# Designing a minibinder against GL22392

The target is GL22392, from the obscura group.

Target sequence: MDNFQVPKVVNRHVLQAIYYFSEQNLLDYVPLSTIKLEVMFSMRNVNPVHDLEAVIESSVKNLTLIGVLKEAISASYEKEYALQLKPAISS

Starting binder sequence: SESPSEIARRLRDAEPRVRRGEENEAIVTYELDGETQEAVFSASSGEELERKARILIQLLESLAEGDDDDPAAAEVLRILAQRAPEIARLPSLQ

In silico complex, binder last:
């Protein structure tokens, strides 16, 4: 099985959650628990994804790995994520 | 002015290609607005390099299949388009 496979719909909902909470609430970083709750709510009327919480974790890890997201650890030791805000100025 | 679907289609139609670079690097090439863009991934191994490249391609496909009015997708695609020349200097990317 391909370790990189995350359903396309999950990637989209994860990015939507991070974007909307960062835009609407002026948060730079969105806690993983918030991302999970929002994705689970927004996907409540979609065919169930097996182990959706674990799939969401894979999605944010993959998106961080390729530089779309940044990962940080909050004061409560929870992982949190932000969209990469701007390109490097060099070049 | 461009929808996420249009941006993603142009990136996908450029057929991101992966080739081996120096020191465990892969170079993924796109065309955006008729201009060639390059993203350079680095990794500790060839397996990690392929993993990063596949994740990128899968992401482009995910965004191309989404709604045309998704501002999150548009922002992500703008990030990818703007970062292509600079990705080589980010060790956490491929």
């Amino acid at each position: 099985m391909d370790n990189f496979q995350v359903p396309k719909v999950v990637n989209r909902h994860v990015l939507q959650a991070i974007y909307y909470f960062s835009e609407q609430n002026l948060l730079d970083y969105v806690p993983l628990s918030t991302i999970k709750l929002e994705v689970m709510f927004s996907m409540r009327n979609v065919n169930p994804v097996h182990d959706l919480e674990a799939v969401i974790e894979s999605s944010v890890k993959n998106l961080t790995l390729i530089g779309v997201l940044k990962e940080a650890i909050s004061a409560s030791y929870e992982k949190e994520y932000a969209l990469q805000l701007k390109p490097a100025i060099s070049s | 002015s461009e929808s996420p679907s249009e941006i993603a289609r142009r990136l996908r139609d450029a057929e991101p290609r992966v080739r081996r670079g120096e020191e465990n690097e892969a170079i993924v090439t796109y065309e955006l607005d008729g201009e060639t863009q390059e993203a350079v991934f680095s990794a500790s191994s060839g397996e990690e390099l392929e993993r990063k490249a596949r994740i990128l391609i899968q992401l482009l496909e995910s965004l191309a299949e989404g709604d045309d009015d998704d501002p999150a997708a548009a922002e992500v695609l703008r990030i990818l388009a703007q970062r292509a020349p600079e990705i080589a200097r980010l060790p956490s990317l491929q």

All structures here are computed, and every change in binding reflects how a structure prediction model judges a variant's interface, not a measurement.

## Where the binder's second and third helices meet the target

What does L63R do in the binder's second helix? This design ranks far lower than the starting one, which remains the template, the best design so far. Binder Leu63 only grazes target Leu15, yet with arginine the model cannot place the binder reliably. A long, charged side chain may be hard to accommodate beside that hydrophobic residue.

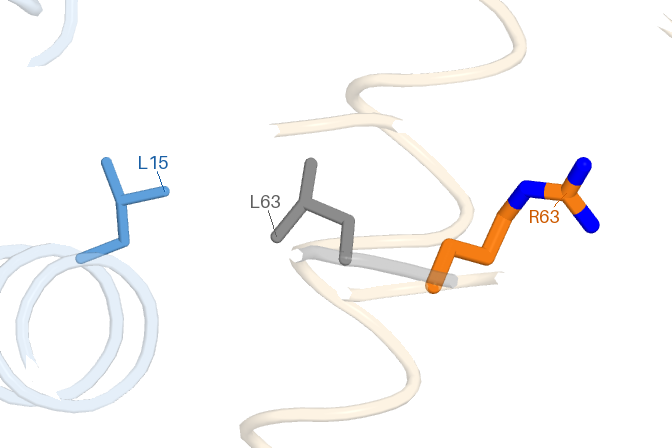
L63R beside target Leu15, with the old side chain in gray, the new one in orange and target residues in blue. In every panel, a dashed line is a polar contact in that particular model; some don't hold up in repeat predictions, and the text doesn't count them.

How does P71W fare in the third helix? It is expected to reduce affinity sharply. Binder Pro71 rests against target Tyr19, whereas tryptophan leaves the binding position uncertain. Proline's compact ring often sits well on an aromatic face, and tryptophan may disturb that fit.

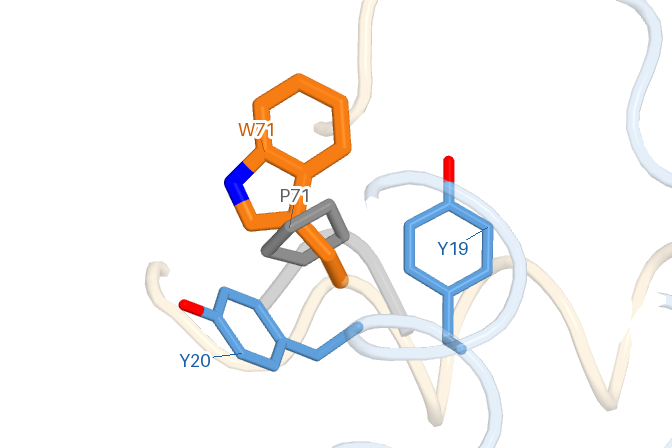
P71W with target Tyr19 and Tyr20.

What about leucine at the same position, P71L? By the model, this design is also much less likely to bind. The template's contact with target Tyr19 gives way to no dependable arrangement, suggesting that a hydrophobic side chain is not enough to replace proline.

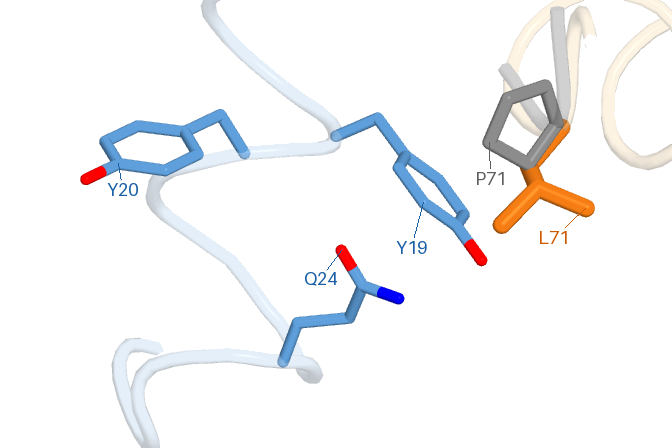
P71L with target Tyr19, Tyr20 and Gln24.

What happens when E65T, P71Y and V76L come together? The design ranks far worse, and no clear complex emerges. In the template, binder Glu65 forms a salt bridge with target Lys8, Pro71 meets target Tyr19, and Val76 nestles against target Leu15 and Val68. Threonine removes the charge, while tyrosine and leucine add bulk, so any of the three could contribute.

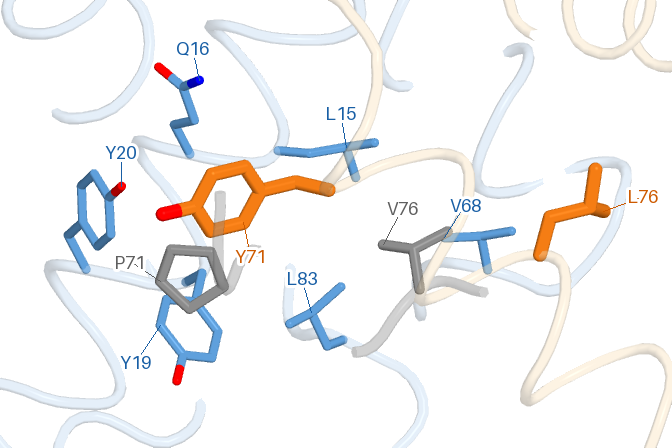
V76L and P71Y laid onto the earlier design's pose, with target Leu15, Gln16, Tyr19, Tyr20, Val68 and Leu83.

## The second helix and the start of the third

Does R54H, in the second helix, make a difference? The ranking is essentially unchanged, and the template stays. Binder Arg54 lies against target Phe4, while histidine only brushes target Gln5. Elsewhere, binder Gln58 gains packing and a backbone hydrogen bond with target Val6, and binder Arg83 reaches target Gly67. These gains may offset the loss, or the Phe4 contact may matter little.

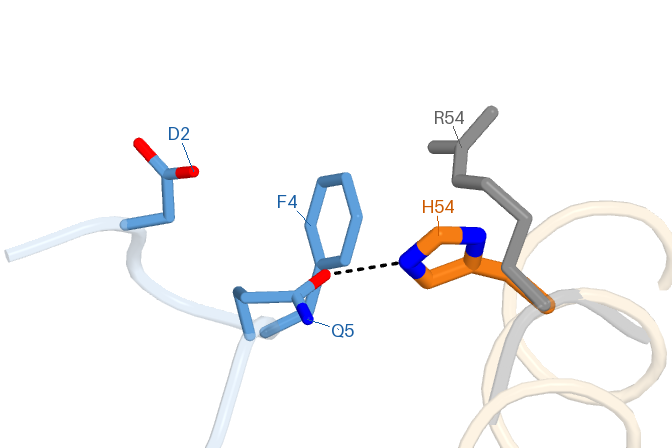
R54H with target Asp2, Phe4 and Gln5.

Back in the third helix, what does P71V bring? It is expected to hurt badly. Again the contact with target Tyr19 is replaced by an uncertain pose. Valine is close to proline in size, so bulk cannot explain every result here. The binder probably depends on proline's particular shape, or on its rigid backbone at the start of the helix.

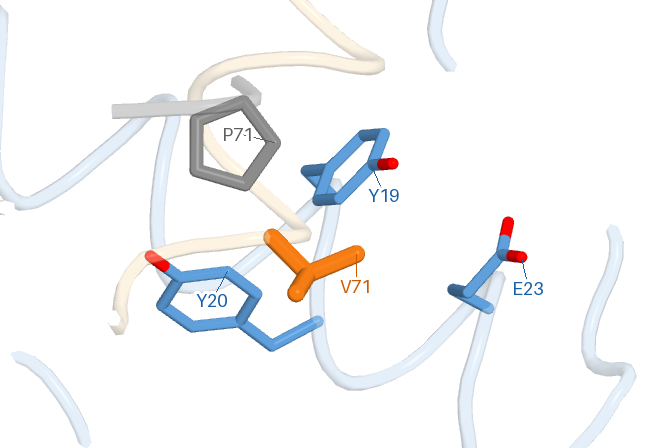
P71V laid onto the earlier design's pose, with target Tyr19, Tyr20 and Glu23.

What follows from E48V, early in the second helix? The design ranks lower. Binder Glu48 has only marginal contact with target Leu65, and with valine the model loses confidence in the placement. So faint a contact explains little, though valine's weaker preference for helices could play a part.

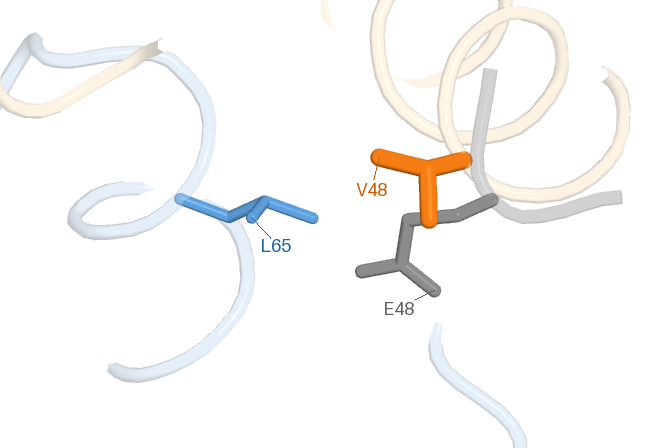
E48V beside target Leu65.

How do Q58L and E61Q fare as a pair on that helix? A large drop in affinity is predicted, with no settled binding position. In the template, binder Gln58 skims target Phe4 and Gln5, and binder Glu61 lies along target Lys8. Leucine gives up side-chain hydrogen bonding, and glutamine removes a negative charge beside the lysine. Either loss could matter.

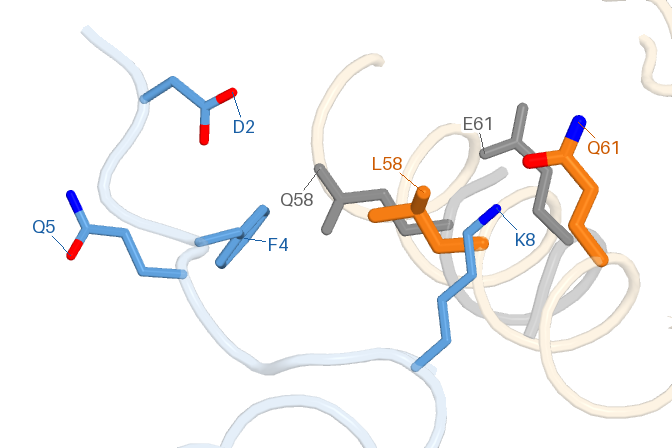
Q58L and E61Q with target Asp2, Phe4, Gln5 and Lys8.

## The rim of the interface and the strand beside it

What does R83N do in the loop after the binder's third helix? It is expected to enhance affinity, and this design becomes the template. Arg83 leans on target Pro87, whereas asparagine just grazes target Gln84 and Lys86. Binder Gln82 also lets go of Pro87, so added contact is not the explanation. Removing a positive charge near target Lys86 may help, or asparagine may simply suit the loop.

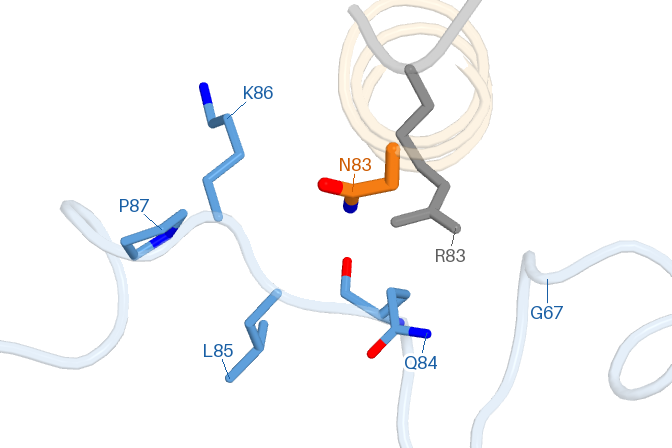
R83N with target Gly67, Gln84, Leu85, Lys86 and Pro87.

What comes of pairing R54L in the second helix with A72T in the third? The design ranks far below the template, and its docking is unresolved. Binder Arg54 has no consistent target contact in this template, but binder Ala72 fits against target Gln16 and Tyr19. A branched threonine may crowd that spot, although the leucine's effect cannot be separated out.

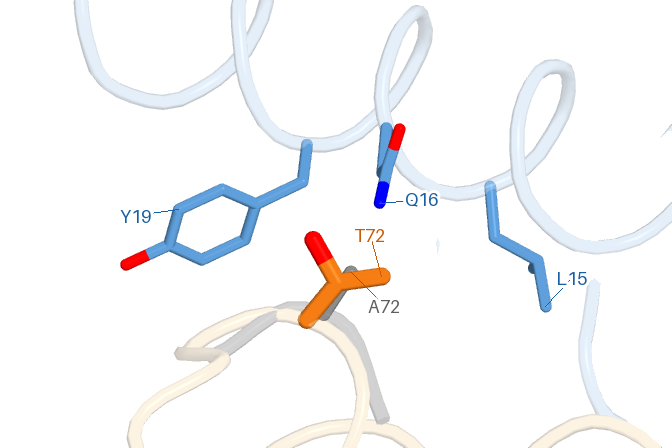
A72T with target Leu15, Gln16 and Tyr19.

How does the second helix respond to L49A, K52R and Q58N? By the model, this design is more likely to bind, and all three mutations carry forward. Binder position 49 has no regular target contact before or after, and Arg52 covers target Leu65 and Ile66 as lysine did.

The clearest change is at binder position 58. Glutamine only brushed target Gln5, but the shorter asparagine hydrogen-bonds to target Asn11 and the backbone of target Val6. Binder Glu65 also gains a salt bridge with target Arg12, and binder Glu75 reaches target Leu85. Asn58 is a plausible source of the improvement, though it is never tested alone.

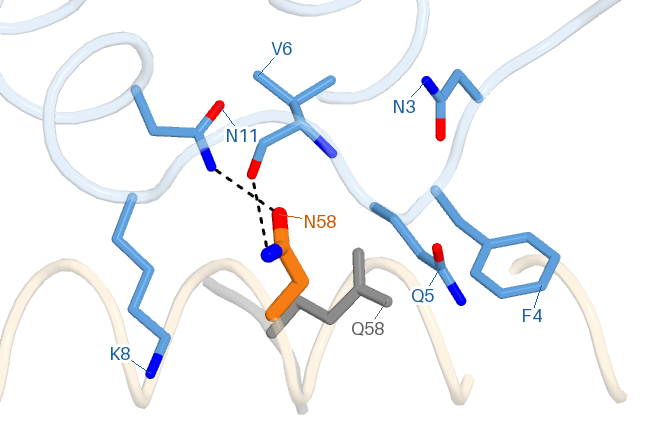
Q58N with target Asn3, Phe4, Gln5, Val6, Lys8 and Asn11.

Does Q82E matter, at the end of the third helix? It ranks about level with the template and is not kept. Binder Gln82, which touches target Pro87 again in this template, becomes a glutamate with no lasting partner. Binder Glu75 also loses target Leu85. These peripheral contacts appear dispensable.

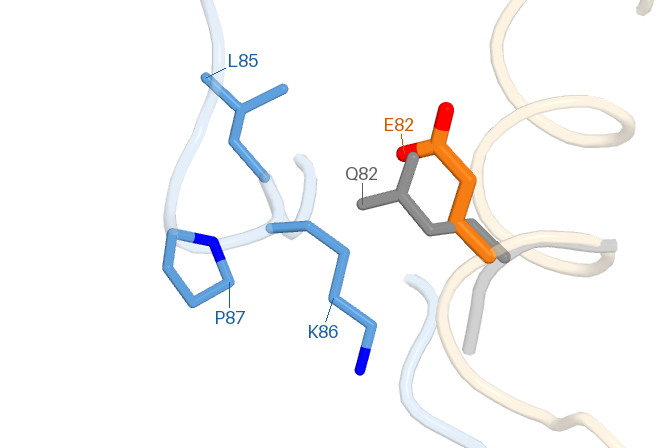
Q82E with target Leu85, Lys86 and Pro87.

What happens with F41M in the binder's third strand and E86Q in a loop? The pair is expected to help, and the design takes over as the template. Phe41 has no stable target contact, but methionine reaches target Ile66, as binder Leu56 and Leu59 now do too. Binder position 86 lacks a steady partner either way.

Binder Glu61 gains a salt bridge with target Lys8. Meanwhile, binder Arg52, Glu65 and Glu75 lack contacts with target Ile66, Arg12 and Leu85, respectively. Flexible methionine may let a hydrophobic cluster close around Ile66, although a contribution from E86Q cannot be excluded.

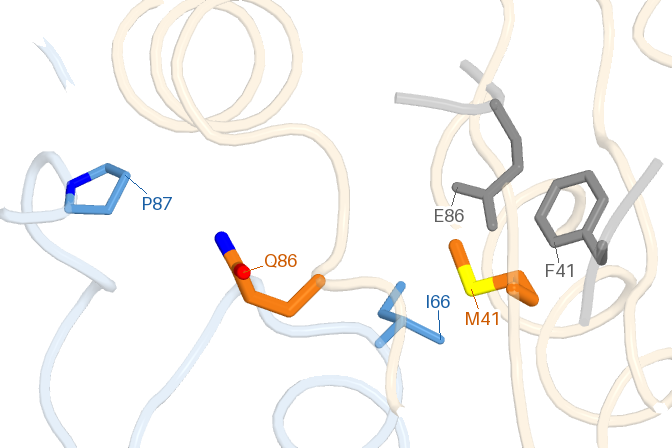
F41M and E86Q with target Ile66 and Pro87.

## The surrounding loops and the second helix

What is the effect of E15A, in an early binder loop? It ranks worse than the template. Neither glutamate nor alanine engages the target consistently. Binder Glu65 regains its salt bridge with target Arg12, while binder Leu59 loses target Ile66. Any effect is presumably indirect, and the contacts do not show how it arises.

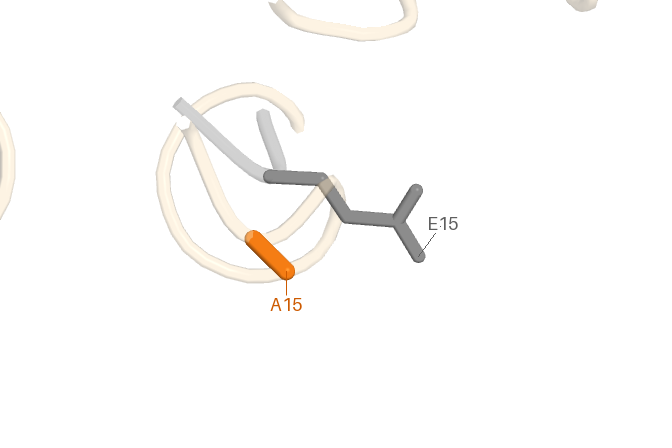
E15A, with no target residue close enough to be drawn.

How does R54E fare in the second helix? Lower affinity is predicted. Neither side chain has a steady hold on the target, but the packing nearby shifts. Binder Arg51 and Arg52 gain contact with target Leu65, and Arg52 with Ile66, while binder Met41 and Leu59 both lose Ile66. Reversing the charge may reposition the helix, trading hydrophobic packing for less useful arginine contacts.

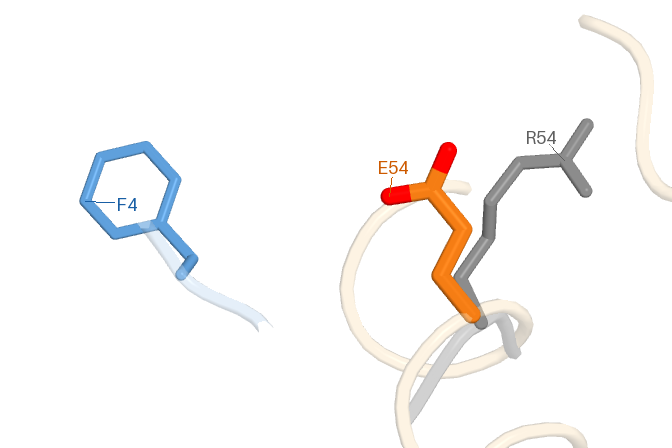
R54E beside target Phe4.

What if R54E is joined by the loop mutations P16L and A84P? This design ranks much lower than the template. Binder Glu54 now skims target Gln5, neither loop position has a regular target contact before or after, and binder Met41 again loses target Ile66. Since R54E alone costs less, removing one proline and adding another probably does further harm, perhaps by reshaping the loops.

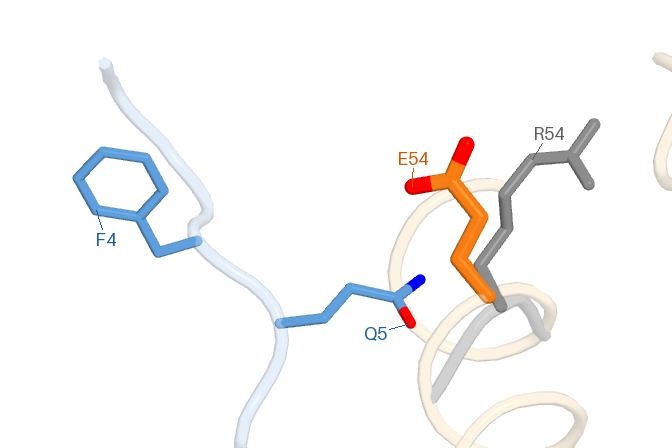
R54E with target Phe4 and Gln5.

How does P16L do alongside another loop mutation, S44G? The combination is expected to hurt. Neither binder position contacts the target steadily, before or after. Binder Arg52, Glu65 and Leu80 gain contacts with target Leu65, Arg12 and Val68, respectively, yet binder Met41 slips off target Ile66. Both mutations free the backbone, which could loosen the support for that packing.

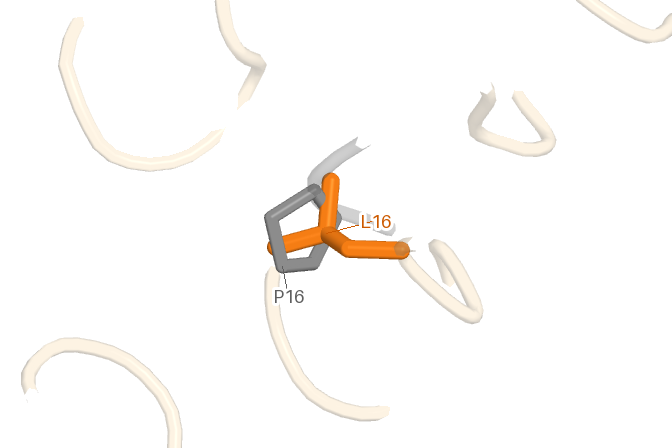
P16L, with no target residue close enough to be drawn.

What do S62W in the second helix and the loop mutations N83Y and P85W do together? By the model, binding becomes far less likely, and no reliable pose remains. In the template, binder Ser62 sits against target Lys8 and hydrogen-bonds to target Asn11 and, through a backbone bond, Arg12. Binder Asn83 only brushes target Gln84, and binder Pro85 has no steady partner. Tryptophan probably overfills serine's tight polar site, but the other aromatic residues may share the responsibility.

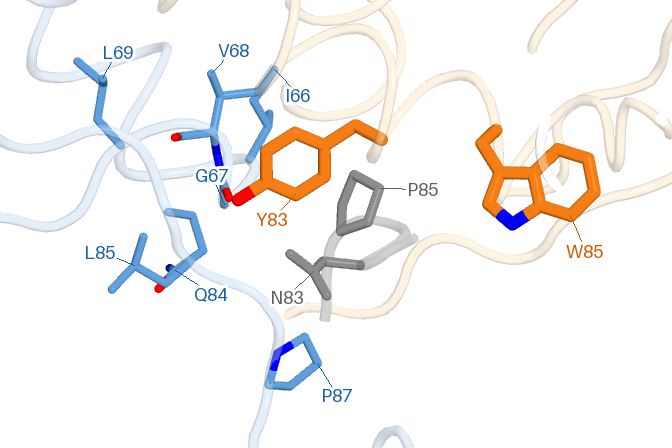
N83Y and P85W laid onto the earlier design's pose, with target Ile66, Gly67, Val68, Leu69, Gln84, Leu85 and Pro87.

What results from the loop mutations N24G, S44G and A84P? The design ranks lower, so the template stands. None of these binder positions has a persistent target contact in either form, but binder Leu59 loses target Ile66. Altered loop flexibility may be involved, though the contacts cannot single out a mutation.

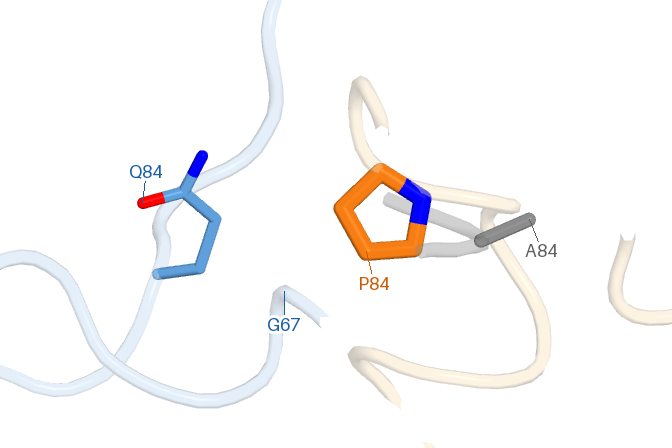
A84P with target Gly67 and Gln84, shown with the old binder laid onto the new pose.

## What the target asks of a binder

The best design carries F41M, L49A, K52R, Q58N, R83N and E86Q. It ranks far higher than the starting design, and its interface is predicted with confidence.

Final binder sequence: SESPSEIARRLRDAEPRVRRGEENEAIVTYELDGETQEAVMSASSGEEAERRARILINLLESLAEGDDDDPAAAEVLRILAQNAPQIARLPSLQ

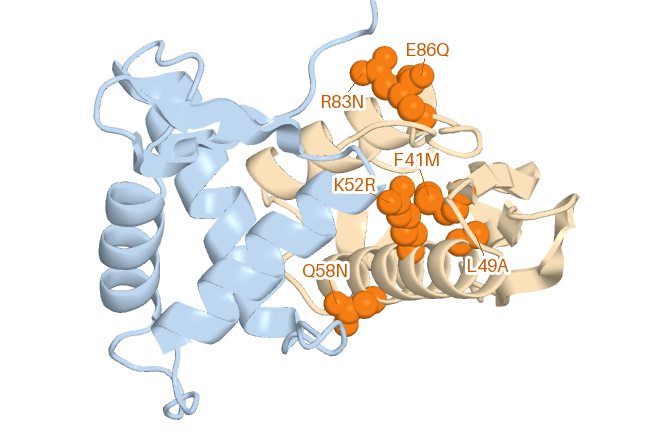
The final complex, with the target in pale blue, the binder in pale orange and side chains that differ from the start as orange spheres.

The predictions favor hydrophobic side chains around target Ile66, supplied by binder Met41, Ile55, Leu56 and Leu59. Ile55 also meets target Asn62, and Leu59 meets target Leu63. Several lower-ranking designs lose part of the Ile66 cluster, even while gaining contacts elsewhere.

Around target Val6, Lys8, Asn11 and Arg12, the favored chemistry is polar. Short side chains at binder Asn58 and Ser62 provide hydrogen bonds, and acidic Glu61 and Glu65 pair with target Lys8.

Along the binder's third helix, the model favors a close fit. Binder Asp70 hydrogen-bonds to target Gln16, and compact Pro71 and Ala72 join Glu75 against target Tyr19. Binder Val76 covers target Leu15 and Val68, while Ile79 meets target Leu83 and Gln84. Just beyond, asparagine is preferred to arginine at binder position 83, and contact with target Pro87 seems optional.

The predictions argue against replacing binder Pro71, or placing arginine at binder position 63, valine at 48 or glutamate at 54. Less certainly, because the mutations come in groups, they discourage bulk at binder positions 62, 72 and 76, removing the acids beside target Lys8, and changing the proline or glycine content of the binder's loops.